The starting design is a 121-residue nanobody that sits against a mostly helical face of a hemerythrin-like domain-containing protein from Legionella. All structures and effects described here are predictions from modelling, with no experimental test behind them.

Target sequence: MSIYTFIKKDHRNVEELLAKIEKLEYDQIELRNDLFNKLQAKILVHSKAEEKIFYSPLQRFSLTEEEIKHAKEEHAKVEHMLERLSDSSLNGAGWFHLFTTMAATIRHHIREEESQIFEDAEVELSSEKAQEMEIAMKNEERKIEHNIHPHMR

Starting nanobody: QVQLQESGGGLVQPGGSLRLSCAASGRDFEIAAMSWFRQAPGKEREFVATANVRYPRAFYADSVQGRFTVSRDNAKNTVYLQMNSLKPEDTAVYYCAILASSPYHPAEWYWGQGTQVTVSS

The predicted pose of the binder on its target:
């Protein structure tokens, strides 16, 4: 197993949650909030662990430095949109409009990461290093999940 | 990039109908949503309607629900806004907006020039 397979698995889970929310009727607010809370937690855990374990080493190489900088900027954009979507002042249509914007941003980020960034990372990282990163990423996500949801699951 | 061409605005009596259209063109872009916004004099731009390209569902502002219908022609990359039972308060410049991305650019909203709709008696 490698860091690339692990990140792709996380991305499929995020995409599944995005699709579930996009299929909701306008008045299914309770279900929307439940799914959004799961989505927000998954994105934050993934992004924080990814930046620490995967992005930080890659930022040191000239081949990947600019790509990682842009990827971190996309993470920040998504985090800002998550904060706005958590704000109770947004209403139904406005909420879905912002959610659609965030979903498109996430899907673009995922596509770029799994293509160009992974391709360039494989130039700089050995398969052994990618295996080590997978283990570290998994452990970091568990640590972050515990801090977000202590004593719940 | 993405270019937008709007049409269909004009002067209409209260209770009348208009159909706006907006055609998107360009290279290497993927559309996530096509939306309509409007701006009345002295007011901020407000959301009217959106058509999501992934699902057949449309979303409307409360003020137009039941009177306006958004639709798409996928073959032409064109979105339409059918406006029925028009009221003086619908008077505004109507803007088409497209949420699009490409391999080289993250998702962004692209805006048309606007088309004037005037409802007067």
């Amino acid at each position: 197993m490698s860091i690339y397979t692990f990140i792709k698995k996380d991305h499929r889970n995020v995409e599944e949650l995005l699709a579930k929310i996009e299929k909701l009727e306008y008045d299914q607010i309770e279900l929307r909030n439940d799914l959004f809370n799961k989505l927000q937690a998954k994105i934050l855990v993934h992004s924080k662990a990814e930046e620490k374990i995967f992005y930080s080493p890659l930022q040191r190489f000239s081949l990947t430095e600019e790509e990682i900088k842009h990827a971190k900027e996309e993470h920040a954009k998504v985090e800002h949109m998550l904060e706005r979507l958590s704000d109770s002042s947004l209403n139904g249509a406005g909420w879905f409009h912002l959610f659609t914007t965030m979903a498109a941003t996430i899907r673009h980020h995922i596509r770029e990461e799994e293509s160009q960034i992974f391709e360039d990372a494989e130039v700089e990282l050995s398969s052994e290093k990618a295996q080590e990163m997978e283990i570290a990423m998994k452990n970091e996500e568990r640590k972050i999940e515990h801090n977000i949801h202590p004593h719940m699951r | 990039q993405v270019q937008l061409q709007e049409s269909g605005g004009g002067l209409v009596q209260p209770g009348g109908s208009l159909r706006l259209s907006c055609a998107a063109s360009g290279r290497d872009f993927e559309i996530a949503a096509m939306s309509w916004f409007r701006q009345a004099p002295g007011k901020e731009r407000e959301f009217v309607a959106t058509a999501n390209v992934r699902y057949p569902r449309a979303f409307y502002a409360d003020s137009v629900q039941g009177r306006f219908t958004v639709s798409r022609d996928n073959a032409k990359n064109t979105v339409y806004l059918q406006m029925n039972s028009l009221k003086p308060e619908d008077t505004a410049v109507y803007y088409c907006a497209i949420l699009a991305s490409s391999p080289y650019h993250p998702a962004e909203w692209y805006w048309g020039q606007g088309t004037q709709v005037t409802v007067s008696s």

Residues are numbered sequentially along each chain, not by an antibody scheme. The nanobody's CDR3 lies along a target helix, with Leu99 against the target's Thr100 and Ala104, and Trp109 against its His97 and Thr101. In CDR2, Tyr55 meets target Glu22 and Lys23, and Phe59 meets Tyr26 and Phe96. Framework residues Phe37 and Phe47 cover target His97 and Ala93, while Glu30 in CDR1 forms a salt bridge with target Arg111. Each mutant is built from and compared with the reference, the best design up to that point. Mutations are always in the nanobody.

The first mutant combines Arg54 to Lys, Arg57 to Thr, Pro103 to Gly and Trp109 to Ser, and is predicted to impair binding. It cannot be placed reliably on the target. Threonine cannot keep the salt bridge from Arg57 to target Glu25, and serine lacks the broad ring that covers target His97, but the loss cannot be assigned to any one mutation.

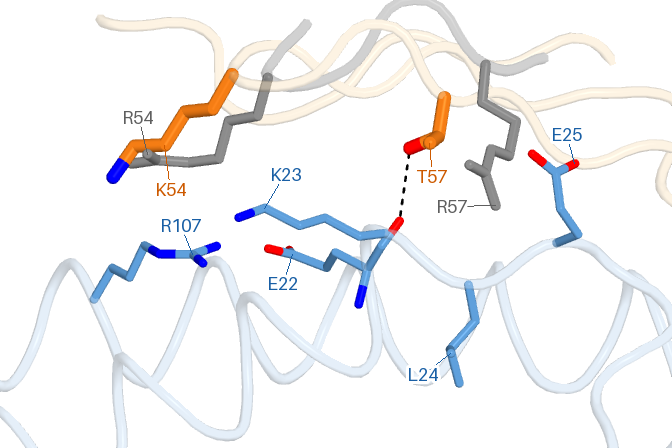
Arg57 to Thr and Arg54 to Lys near target Glu22, Lys23, Glu25 and Arg107, with old side chains in gray, new ones in orange and target residues in blue. Throughout, dashed lines are the polar contacts of just the one model drawn; some don't hold up in repeat predictions, and the text doesn't count them.

Ser35 to Thr, in CDR1, is predicted to be harmless. Serine only grazes target His97, whereas threonine, with its extra methyl group, rests against it. The site seems to have room for the methyl without rewarding it, and the reference keeps serine.

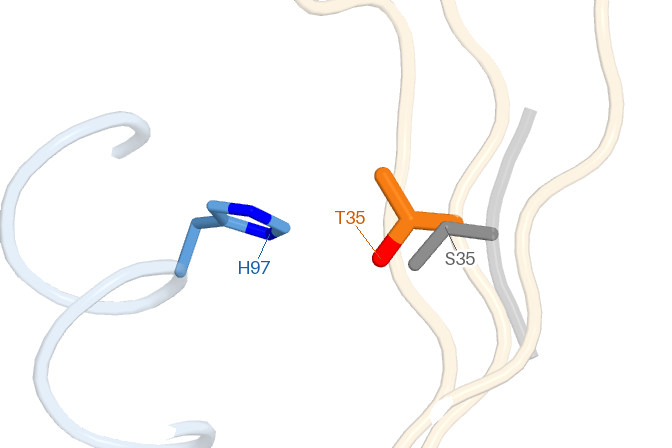
Ser35 to Thr beside target His97.

Trp109 to Leu, in CDR3, is expected to reduce affinity. Tryptophan lies against target His97 and hydrogen-bonds to Thr101, and with leucine there is no dependable model of the complex. Leucine is hydrophobic too, so the site probably needs something more, such as the size and flatness of the indole ring.

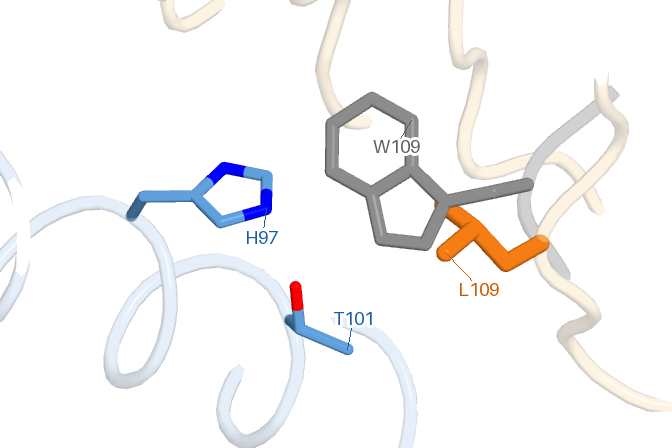
Trp109 to Leu with target His97 and Thr101.

Arg54 to Asp, in CDR2, leaves predicted binding about level. The arginine sits close to target Arg107 and Arg111, positive against positive. Aspartate keeps the contact with Arg107 and forms a salt bridge with Arg111. New contacts appear elsewhere, including a hydrogen bond from nanobody Ser101 to target His108, but Arg57 loses target Glu25 and Leu99 loses target Thr100. These shifts may offset the better charge match, and the mutation is not kept.

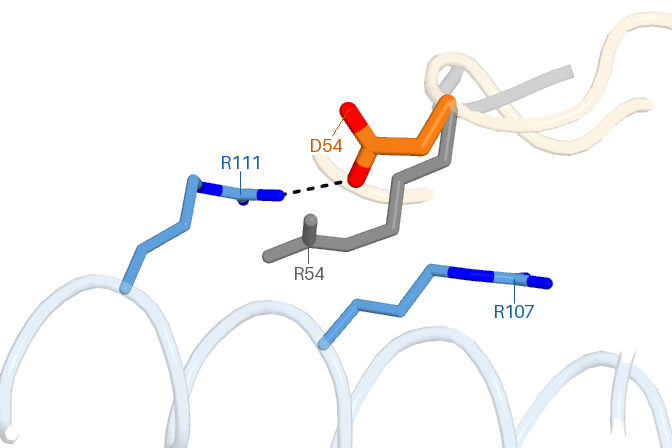
Arg54 to Asp with target Arg107 and Arg111, the old binder laid onto the new pose.

With Arg54 to His, the score is again about the same. The largely uncharged histidine still touches target Arg107 and avoids the like-charge pairing, but makes no salt bridge. Nanobody Phe47 gains contact with target His97, and Asp62 a hydrogen bond to target Tyr26. Removing the positive charge is apparently not enough here, so the reference stands.

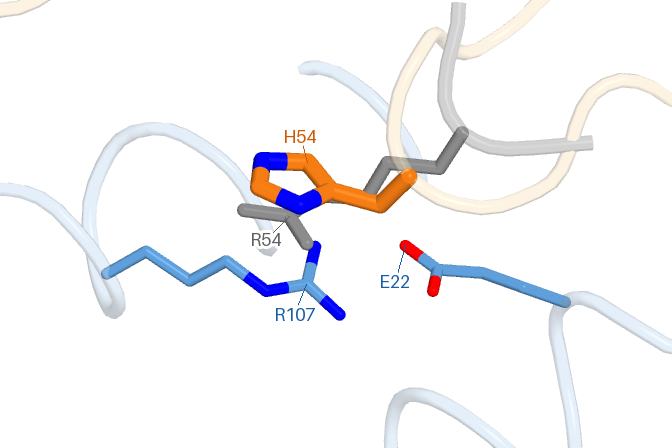
Arg54 to His near target Glu22 and Arg107.

Arg54 to Glu, Tyr55 to Thr, Ser102 to Leu and Trp109 to Asp together give a predicted loss. No trustworthy binding arrangement emerges. Before the change, Tyr55 rests on target Glu22 and Lys23, and Ser102 has a backbone hydrogen bond to target His108. Removal of Trp109 is a plausible cause, given the leucine result, but the other mutations cannot be judged separately.

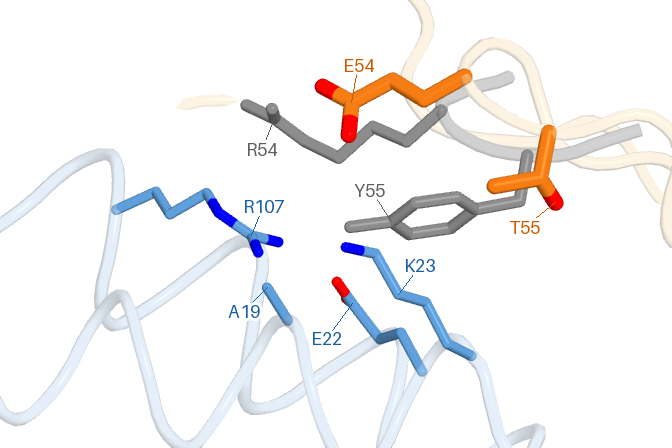
Arg54 to Glu and Tyr55 to Thr near target Glu22, Lys23 and Arg107, the mutant laid onto the earlier design's pose.

Ala33 to Val, Asn52 to Ser and Leu99 to Tyr together are expected to enhance affinity. In CDR1, valine settles against target Thr100, which alanine hardly reaches. Position 52 only brushes Thr100 with either side chain. In CDR3, tyrosine keeps leucine's contact with target Ala104, trades Thr100 for Thr101, and hydrogen-bonds to Lys77 and Thr105.

Elsewhere, nanobody Phe47 and Thr50 close in on target His97 and Ser101 bonds to target His108, though some contacts go, including the hydrogen bond from Trp109 to target Thr101. Larger side chains at 33 and 99 plausibly fit the helix's small threonines and alanine more closely, but neither is tested alone. This mutant becomes the reference.

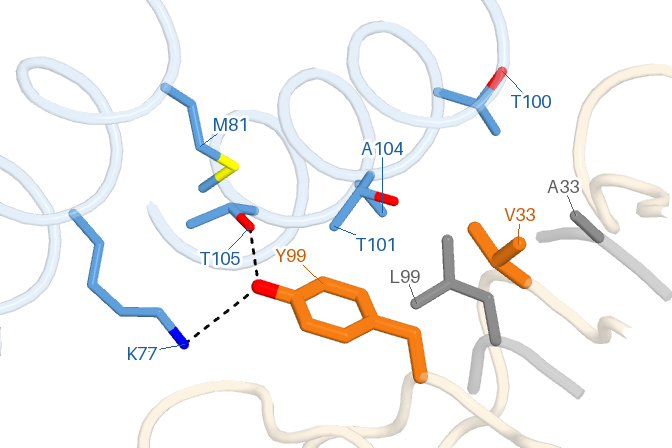
Leu99 to Tyr and Ala33 to Val among target Lys77, Thr100, Thr101, Ala104 and Thr105.

Thr50 to Ile, Tyr99 to Phe and Ser101 to Thr make no clear difference to predicted binding. Isoleucine touches target Phe96 as well as His97. Phenylalanine gives up the tyrosine's hydrogen bonds but lies against target Thr101, Ala104 and Thr105. The new threonine touches target His108 without serine's hydrogen bond. Nanobody Glu108 also gains a salt bridge to target Lys77, while Ser35 loses a hydrogen bond to target His97. The ring at 99 may matter more than its hydroxyl, although the other changes could be compensating. None of these mutations is carried forward.

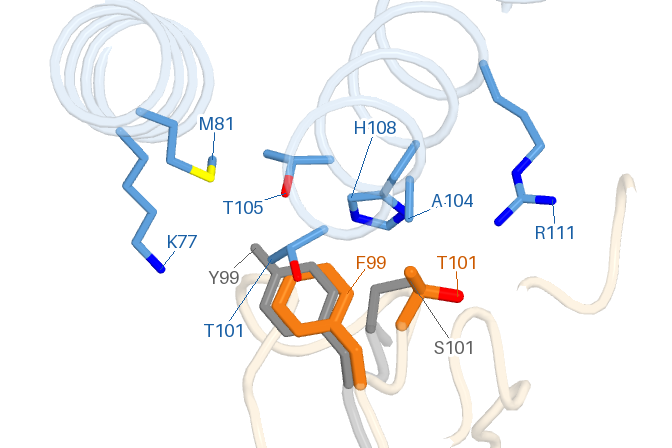
Tyr99 to Phe and Ser101 to Thr near target Lys77, Thr101, Ala104, Thr105 and His108.

Arg54 to Glu, now on its own, is predicted to improve binding. Glutamate maintains the contact with target Arg107, removes the like-charge pairing and adds a salt bridge to Arg111. Aspartate made that bridge without a gain, so charge is probably only part of the explanation. Glutamate's extra length may let it reach without disturbing other contacts, though the two acids were tried in different references. Glu54 is kept.

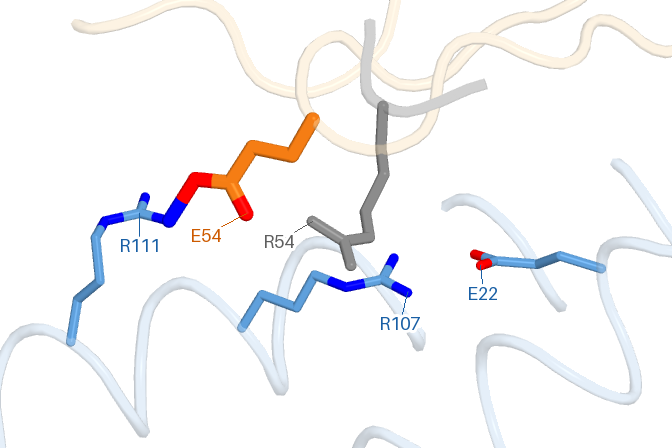
Arg54 to Glu with target Glu22, Arg107 and Arg111.

A predicted gain comes from Ala107 to Leu, in CDR3. The backbone hydrogen bond to target Lys77 remains, and the longer side chain now reaches target His108. Leucine likely covers surface that alanine leaves open, and it joins the reference.

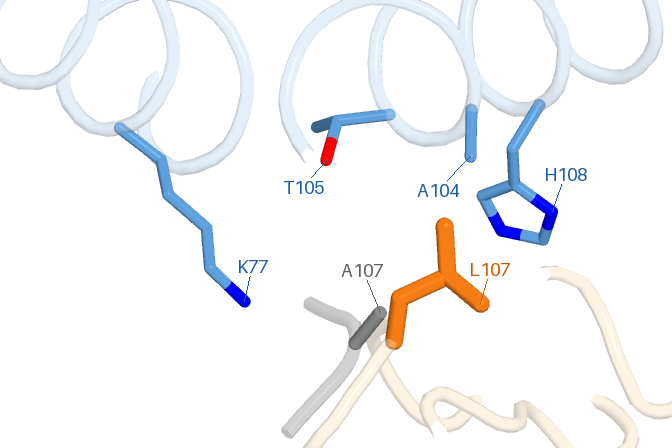
Ala107 to Leu among target Lys77, Ala104, Thr105 and His108.

Trp109 to Asp, as a single mutation, is predicted to be harmful. Tryptophan spans target His97 and Thr101, while aspartate makes no lasting contact with the target. As with leucine, the likely cost is the loss of a broad aromatic surface. Trp109 stays.

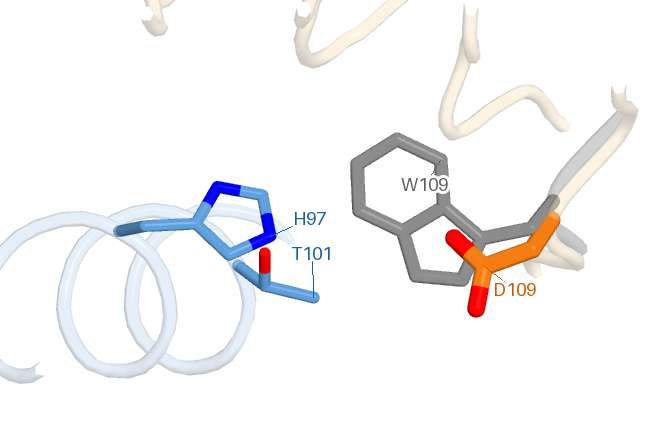
Trp109 to Asp with target His97 and Thr101.

The CDR3 mutations Ser101 to Val, His105 to Gly and Pro106 to Arg are neutral by the score. Valine sits more firmly against target His108 than serine does. Glycine forms a backbone hydrogen bond to the same residue, where histidine had no persistent contact. Arginine retains proline's contact with target His70 and adds a salt bridge to Glu73. The contacts do not explain why these additions bring no gain, and the reference is unchanged.

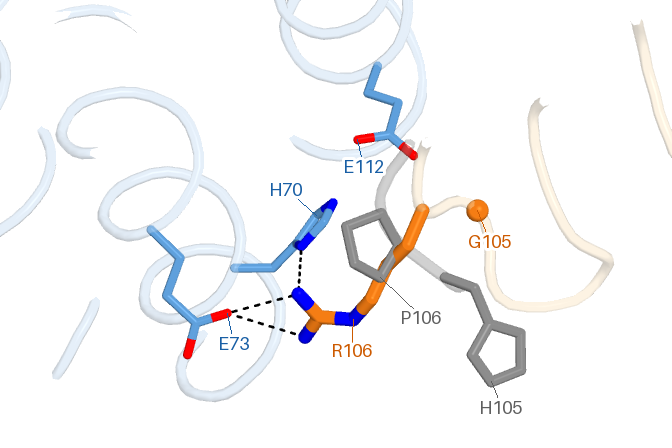
His105 to Gly and Pro106 to Arg near target His70, Glu73 and Glu112.

Tyr55 to Gln, Ala58 to Tyr, Tyr99 to Pro and Ser101 to Gly are together expected to reduce affinity sharply. The mutant has no reliable placement on the target. In the reference, Tyr55 touches target Glu22, while Ala58 and Ser101 only skim target Tyr26 and His108, respectively. Tyr99 to Pro is the leading suspect, since it removes the ring and hydroxyl that engage target Lys77, Thr101, Ala104 and Thr105 and also constrains the backbone. The combination cannot confirm this.

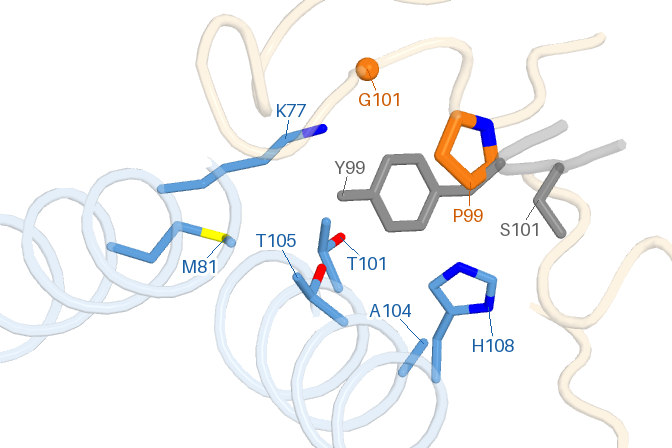
Tyr99 to Pro and Ser101 to Gly near target Lys77, Thr101, Ala104, Thr105 and His108, the mutant laid onto the earlier design's pose.

The mutant with Tyr55 to Thr, Arg57 to Gln, Tyr104 to Arg and His105 to Gly is superior by the score. CDR2 gives up some contact, as threonine only grazes target Glu22 and Arg107. Glutamine rests against target Glu22 and Lys23, replacing the arginine's salt bridge to Glu25 and its hydrogen bonds to the nearby target backbone.

In CDR3, two positions that had no stable contact become engaged: Arg104 hydrogen-bonds to target Gln116, and the Gly105 backbone to target His108. Nanobody Leu107 also reaches target Ala104, while Pro106 leaves target His70. A better-seated CDR3 could explain the result, but Gly105 also appeared in a neutral mutant and no mutation is isolated here. All four enter the reference.

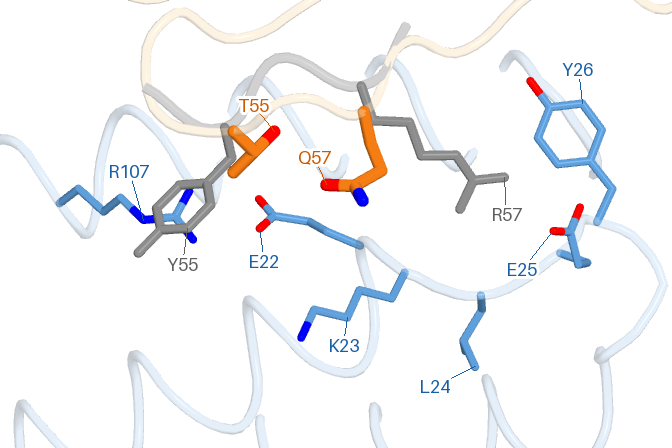
Arg57 to Gln and Tyr55 to Thr near target Glu22, Lys23, Glu25 and Arg107.

Arg104 to His has little effect on predicted affinity. Histidine loses the hydrogen bond to target Gln116 and makes only glancing contact with it and Glu112. That bond therefore seems dispensable, and is unlikely to account alone for the preceding gain. The reference retains arginine.

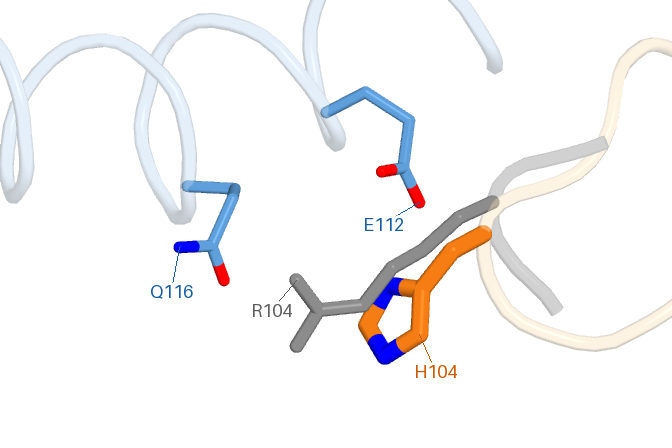
Arg104 to His with target Glu112 and Gln116.

Thr50 to Gln, in CDR2, is predicted to impair binding. Threonine rests against target His97, while glutamine hydrogen-bonds to His97 and Thr100 and presses against the latter. Nanobody Thr55 gains contact with target Glu22, but Gln57 loses it, and Arg104 comes away from target Gln116. The longer polar side chain may disturb how the nanobody sits, whereas isoleucine was tolerated here in combination. Thr50 stays.

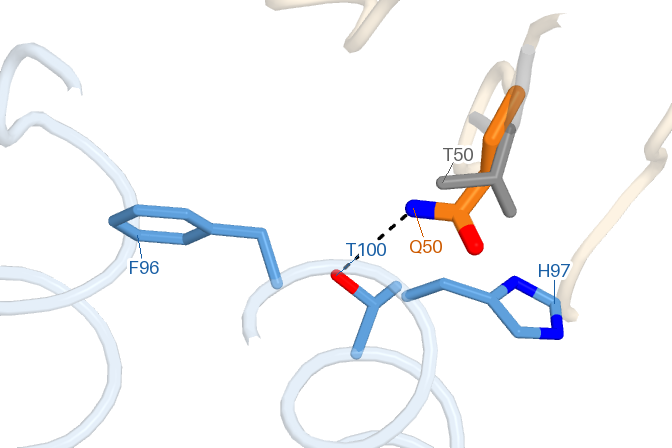
Thr50 to Gln with target Phe96, His97 and Thr100.

The best design overall is the last reference, which carries Val33, Ser52, Glu54, Thr55, Gln57, Tyr99, Arg104, Gly105 and Leu107. It is far superior to the starting design by the score, and its interface is modelled with confidence.

Final nanobody: QVQLQESGGGLVQPGGSLRLSCAASGRDFEIAVMSWFRQAPGKEREFVATASVETPQAFYADSVQGRFTVSRDNAKNTVYLQMNSLKPEDTAVYYCAIYASSPRGPLEWYWGQGTQVTVSS

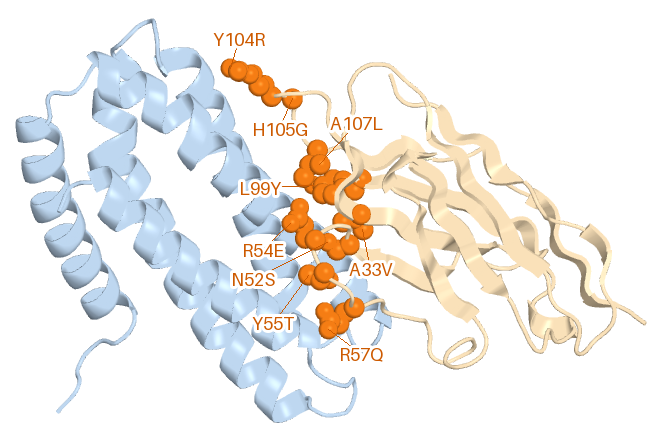
The whole final complex, with the target in pale blue, the nanobody in pale orange and side chains that differ from the start as orange spheres.

The predictions favor a binder that closely covers the target helix from His97 to Arg111. The clearest requirement is tryptophan at nanobody position 109, over target His97 and Thr101. Single mutations also support leucine at 107, beside target His108, and glutamate at 54, facing target Arg107 and Arg111. Combined mutations point to an aromatic ring at 99, over target Thr101 and Ala104, and valine at 33, against target Thr100. Nanobody Ser35, Phe37, Phe47 and a compact, branched residue at 50 surround target His97, while Phe59 lies against target Tyr26 and Phe96. Position 104 accepts arginine or histidine.

The models argue against replacing Trp109 or putting glutamine at 50, and, less directly, against proline at 99. An added hydrogen bond or salt bridge does not by itself bring a predicted gain, particularly when contacts elsewhere are lost.